Biochemist: The target is the hydroxyphenylacetyl-CoA thioesterase PaaI: MAETAIPGVAHHILENDYASEWMGIEVLTLSDGHATIRMTLRQEMLNGFGMAHGGMIFAFADSAFALACNPASPADPDSITVAAGVDINFLKPAYQGQVITAVADRRSSAGRSGLYDIQIFAADPGAQLPGELIAEFRGRSRTISKK

The starting design is a 94-residue minibinder: SSDEEIARQVLEMQMENLEDIAREIREGFEQLERHRGDPEARRKDKRRIRALIREMQDQAEEMERRFPDSPEARAFLRRIRKALREFREELRRQ

In silico complex, binder last:
């Protein structure tokens, strides 16, 4: 049973984000410090071994990270939160046609900085979502003034 | 442990934050000098510097509360408090 994306959900950081549009990212859940997103792996996202390219998994996780850091209705509209550092551990391969889900959660924050975990899962078409854990992403954020 | 790794990363983030604020305060004093002869611009600069000093103090207090038994945090905070005293003294001269 497929989970349906939240109708009408819009986030300003996705405007003109042609990478996210190209990936076909669907936003399922969005709140301050949390984002759940989903996409389907396509042939164009594979490496030469027929597995999801690590860079595509990274880009997907990075989108979840950015959404979790930047709520749609920010408390301070004069600031933006950007990545200060990230790492990713690839645990299992993923394949064309699989649905991948990224779940981003804030673990801690201190002043201008935040620490986030993003778990990435993969499930075969028609299987119960979100499936098996395939990667873990750790992001460090920094909030800066737009001025 | 996972908890230990998180705590270490939080401490590192707090240190980076405090160093960034200190840099912004120094840039504020440079701006204040560039605005010599413009009293309105200098008032804005001073307000920004005061706000940054307050933020630096607040974050230093948070680090102390969060890591009361860390020798690394204690040593770093000694340097931060020295910098805060120097920034306050410099602002007073302005």

Where do they meet?

Structural biologist: Two binder helices lie against target strands and a loop containing Gly111 and Arg112. The site is rich in arginine, with a hydrophobic spot at Leu115. Every residue numbered above 100 belongs to the target, and the others I name are the binder's. All structures and binding outcomes here are computed, not measured.

Biochemist: Does R48W impair binding?

Structural biologist: Yes, predicted binding is impaired. Arg48, on helix 2, has no stable target contact, and the tryptophan mutant cannot be placed reliably, so the contacts don't explain the loss.

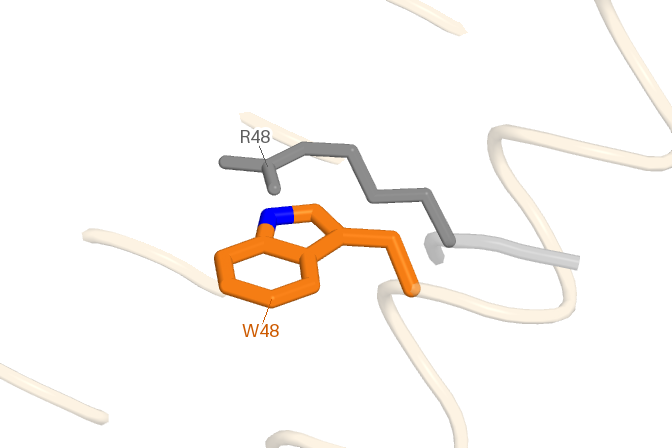
R48W, with the old side chain gray and the new orange; target residues, blue elsewhere, are too distant to appear. Only one of the repeated predictions is pictured each time, with dashes for its possible hydrogen bonds; only those that persist from model to model count as bonds in the text.

Biochemist: Does D20F leave binding intact?

Structural biologist: No, it weakens predicted binding. Asp20, on helix 1, forms a salt bridge with the target's Arg142. The mutant's pose is uncertain, but phenylalanine cannot supply that charge pairing, which probably matters.

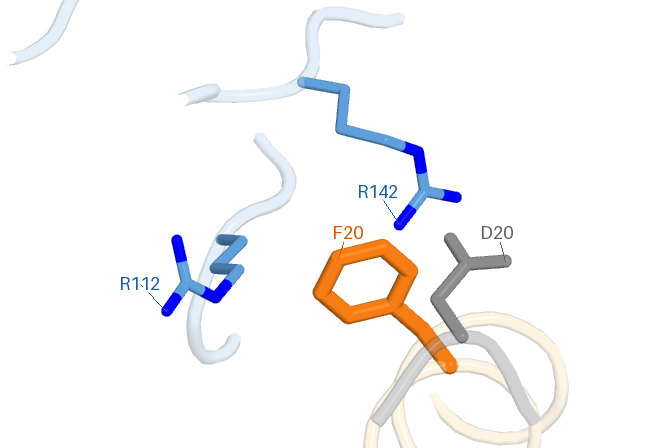
D20F beside the target's Arg112 and Arg142.

Biochemist: Does the mutant with E5I, Q14Y, L52W and E55F bind more tightly or more loosely than the running best?

Structural biologist: More loosely in the prediction, with no dependable pose. Originally, Glu5 grazes Arg138, Gln14 rests on Ala110, Leu52 brushes Arg112, and Glu55 pairs with that same arginine. Trading acids for hydrophobic bulk may suit this positive surface poorly, though no single mutation can be blamed.

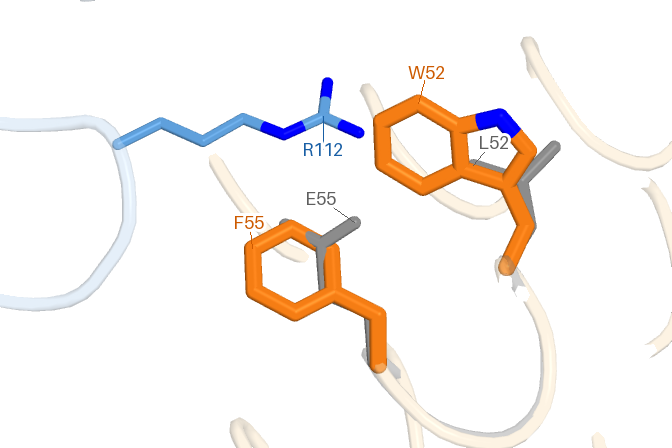
L52W and E55F, laid onto the earlier design's pose, near the target's Arg112.

Biochemist: Is the S2D, I6V, N17D and Q59I mutant worth synthesizing for tighter binding?

Structural biologist: Likely so: predicted binding improves, making it the running best. Where Ser2 had no lasting partner, Asp2 bridges to Arg107 and Arg138, despite the target's like-charged Asp117 nearby. Val6 keeps the Leu115 contact and adds Arg107. Asp17 still hydrogen-bonds to Ser113, but its backbone partner shifts from Ala110 to Arg112. On helix 2, Ile59 settles against Gly111, which glutamine only skimmed.

Elsewhere, Asp3 gains a salt bridge to Arg107 and Met13 leaves Leu115. The added charge pairs plausibly help, but the mutations are judged together.

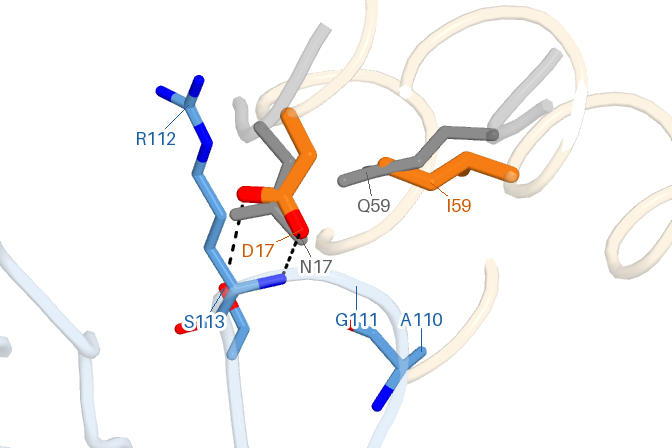
N17D and Q59I with the target's Ala110, Gly111, Arg112 and Ser113.

Biochemist: Does Q9I impair binding?

Structural biologist: No, it improves computed binding and is carried forward. Gln9, on helix 1, already touches Leu115; isoleucine keeps that contact and adds Arg140. A branched hydrocarbon probably fits better against leucine and the nonpolar stem of arginine.

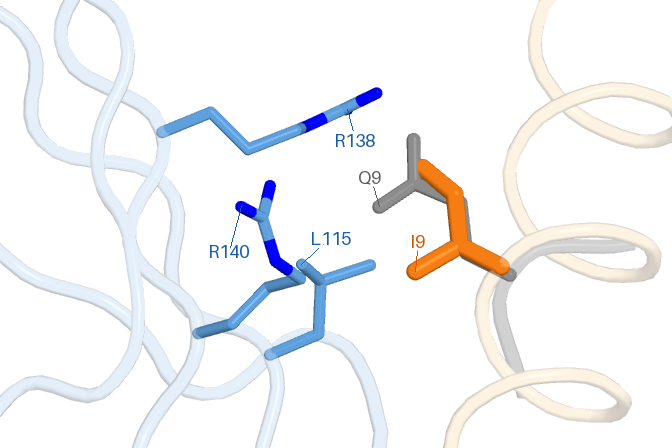
Q9I with the target's Leu115, Arg138 and Arg140.

Biochemist: Do E5V, D20T, E55A and R66K together leave binding intact?

Structural biologist: No, predicted binding falls sharply, and no reliable pose emerges. Glu5 only grazes Arg138, but Asp20 and Glu55 supply salt bridges to Arg142 and Arg112 that threonine and alanine cannot. Arg66, on helix 2, hydrogen-bonds to Ser108 and the Ser109 backbone; lysine keeps its charge but lacks its forked array of donors. Any of these changes could contribute.

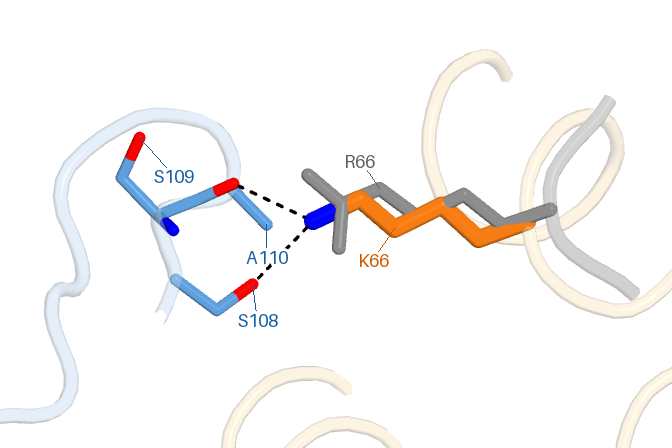
R66K near the target's Ser108, Ser109 and Ala110.

Biochemist: With I9E, I21A, L52M and R66H, is binding tighter or looser?

Structural biologist: Far looser, as modelled, and the placement is unresolved. Glutamate puts charge where Ile9 meets Leu115 and Arg140, alanine shortens the side chain lying against Arg112, and histidine may not reach Arg66's serine partners. Leu52 has little contact to lose. Their separate costs are unknown.

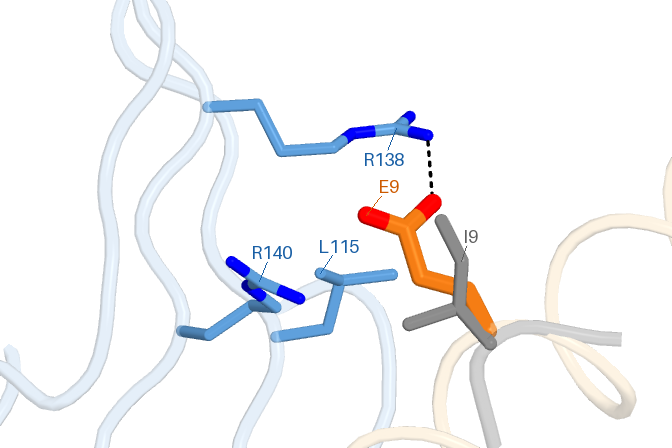
I9E with the target's Leu115, Arg138 and Arg140.

Biochemist: Is a mutant with D3E, Q14M, Q31D and R48W worth making?

Structural biologist: Probably, yes: it is expected to bind better and becomes the running best. Positions 31 and 48 previously had no consistent contact. Now Asp31, on helix 1, forms a salt bridge with the target's loop residue Lys147, and Trp48 lies against that lysine. Met14 rests on Ala110 as glutamine did, while Glu3 only brushes Arg107, Asp3's salt-bridge partner.

Reaching Lys147 may explain the gain. R48W alone hurt the starting design, so it either depends on context or is outweighed here.

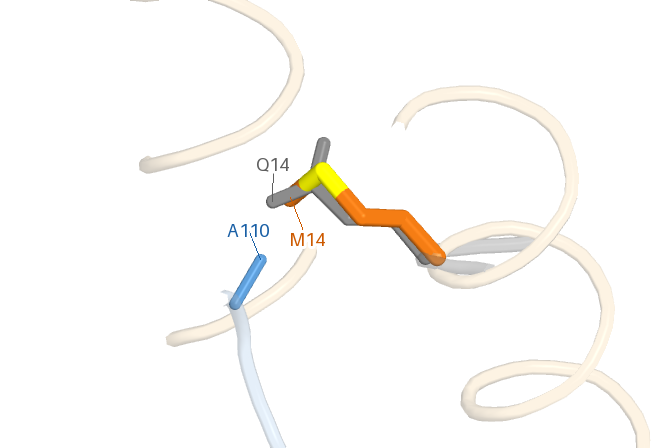
Q14M beside the target's Ala110.

Biochemist: Do E3Q, E5V, V6I and R66Y impair binding?

Structural biologist: Yes, severely, by prediction. Tyr66 loses arginine's hydrogen bonds and merely skims Ser109 and Ala110. Ile6 retains Leu115 but not Arg107, Gln3 drifts out of contact, and Asp2 loses its Arg107 bridge. Val5, like glutamate, hardly reaches Arg138. New contacts from the binder's Glu62 to Ala110 and Gly111 apparently cannot compensate.

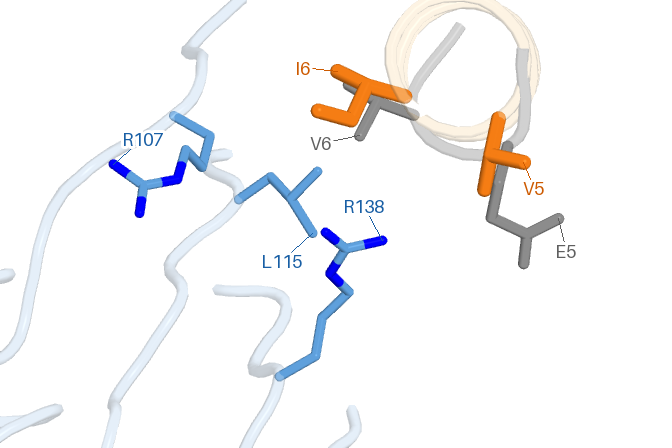
V6I and E5V with the target's Arg107, Leu115 and Arg138.

Biochemist: Does D17N leave binding intact?

Structural biologist: Yes, and predicted binding improves, so this return to the original residue is kept. Asn17 preserves the packing and backbone hydrogen bond with Arg112, and a bond to Ser113, while dropping one Asp17 had by now made to the Ser113 backbone. The contacts don't explain the gain; perhaps an amide, able to donate as well as accept, suits this loop. An improved combination can evidently carry a mutation worth undoing.

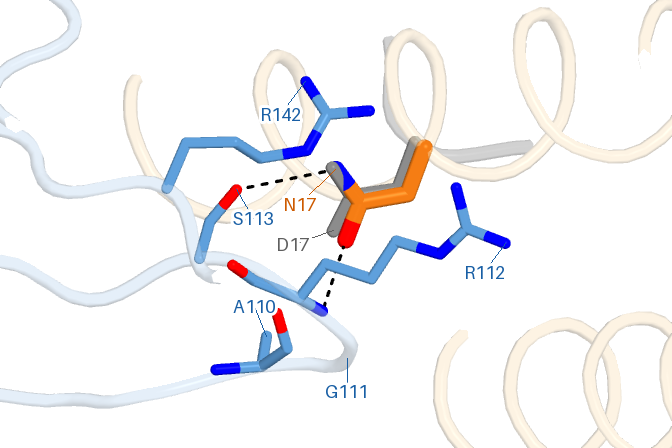
D17N with the target's Ala110 through Ser113, and Arg142.

Biochemist: Does the E16D mutant bind more tightly or more loosely?

Structural biologist: Neither; it is predicted to bind about as well and is not adopted. Glu16, on helix 1, scarcely reaches Arg142, and the shorter aspartate loses that touch, which seems to matter little.

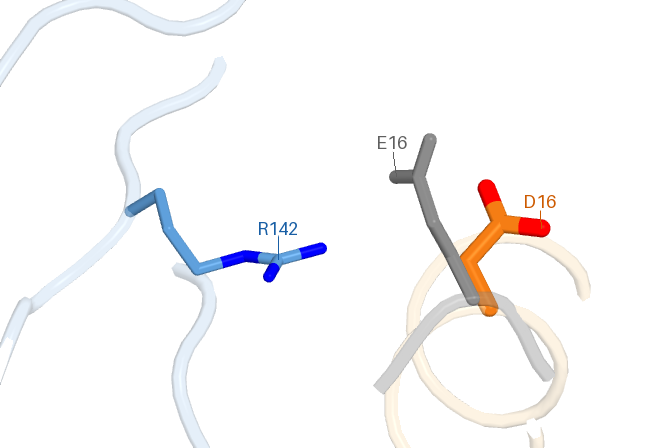
E16D near the target's Arg142.

Biochemist: Is the E16L, D45T, W48F and R66Q mutant worth synthesizing?

Structural biologist: No, it is expected to bind much worse. Phe48 loses tryptophan's packing against Lys147, and Gln66 only grazes Ser109, without arginine's hydrogen bonds. Leu16 and Thr45 give up marginal contacts with Arg142 and Lys147, and Met13 comes off Arg140. I suspect positions 48 and 66, but neither is isolated.

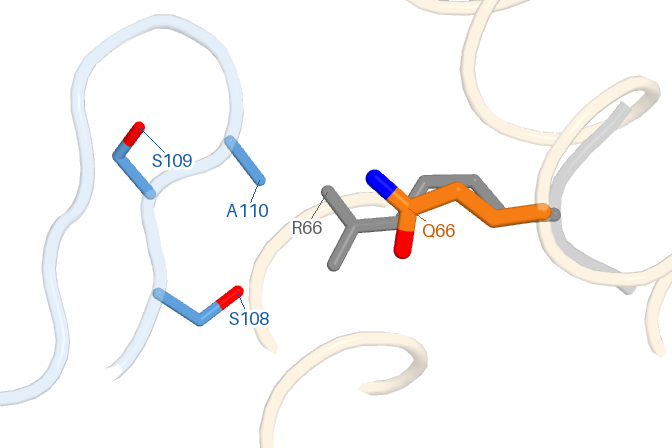
R66Q with the target's Ser108, Ser109 and Ala110.

Biochemist: Do D2Y, V6E, I9D and W48D impair binding?

Structural biologist: Yes, the computed loss is large. Tyr2 replaces the salt bridges with hydrogen bonds to Asp117 and Arg138, also leaning on the latter. Glu6 keeps only Leu115, Asp9 exchanges its packing for an Arg138 salt bridge, and Asp48 fails to hold Lys147. Even on a positive target, acids seem a poor substitute for hydrophobic contacts, although D2Y could account for much of this.

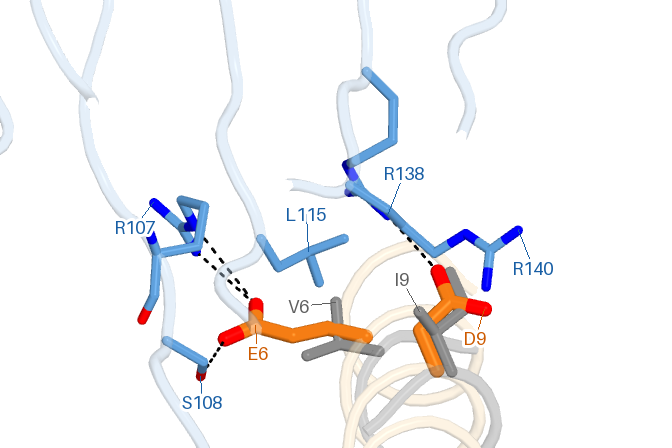
V6E and I9D near the target's Arg107, Leu115, Arg138 and Arg140.

Biochemist: Does D20Y leave binding intact?

Structural biologist: No, it greatly impairs modelled binding. The Arg142 salt bridge disappears, and Tyr20 lies against Arg112 instead, where Glu55 also gains packing. Together with D20F, this suggests an aromatic ring cannot replace the small acid here.

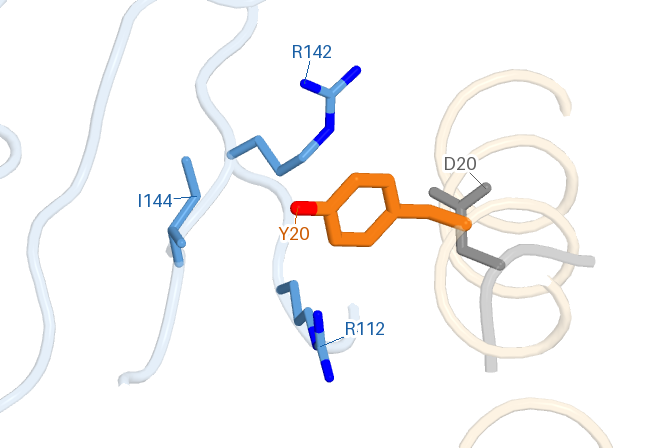
D20Y with the target's Arg112, Arg142 and Ile144.

Biochemist: Does D2Y alone make binding tighter or looser?

Structural biologist: Much looser, according to the prediction. Tyr2 rests on Arg107 and hydrogen-bonds to Asp117, but aspartate's bridges to Arg107 and Arg138 are gone, and Ile9 loses Arg140. Glu5 picks up an Arg138 bridge, apparently too little to replace an acid that engages both arginines.

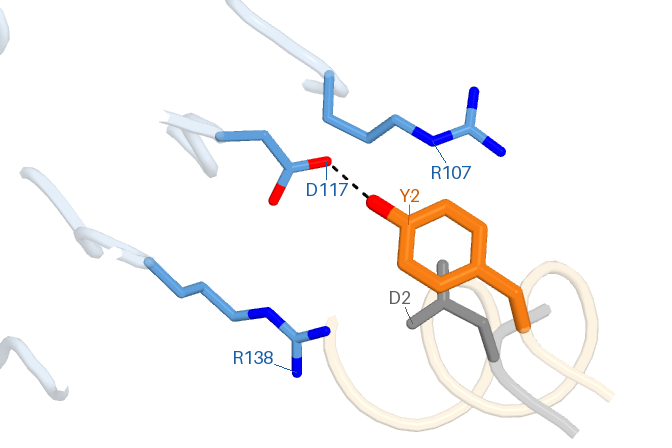
D2Y with the target's Arg107, Asp117 and Arg138.

Biochemist: Which design is best overall?

Structural biologist: The one carrying S2D, D3E, I6V, Q9I, Q14M, Q31D, R48W and Q59I. It is predicted to bind far better than the start, with a confidently modelled interface: SDEEEVARIVLEMMMENLEDIAREIREGFEDLERHRGDPEARRKDKRWIRALIREMQDIAEEMERRFPDSPEARAFLRRIRKALREFREELRRQ

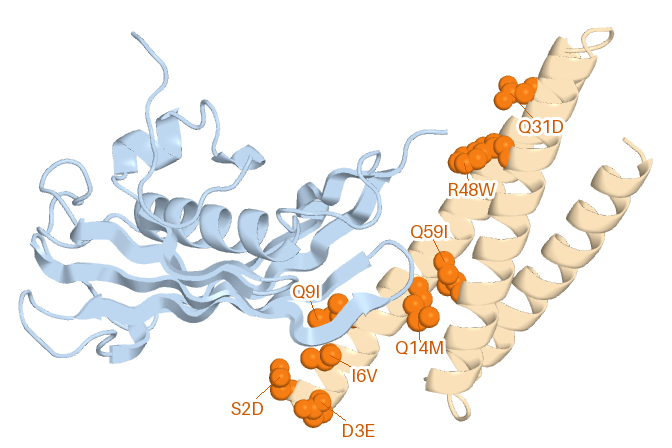
The final complex, with the target pale blue, the binder pale orange, and side chains differing from the start as orange spheres.

Biochemist: What does this target want from a binder?

Structural biologist: The predictions favor acids placed opposite its positive residues: Asp2 at Arg107 and Arg138, and Asp20 at Arg142, both backed by single mutations. Glu3 also pairs with Arg107 in the final model, Glu24 and Glu55 with Arg112, and Asp31 with Lys147.

Between these, they favor hydrophobic packing, most clearly Ile9 against Leu115 and Arg140. Val6 joins it, Met13, Met14, Ile21 and Ile59 cover the stretch from Ala110 to Gly114, and Trp48 meets Lys147 in this background. For hydrogen bonds, they prefer asparagine to aspartate at 17, and apparently arginine at 66: every mutant replacing it fares far worse, though always alongside other mutations.

They argue against aromatics at 2 or 20, and against combinations that strip away salt bridges or put acids into the packing positions.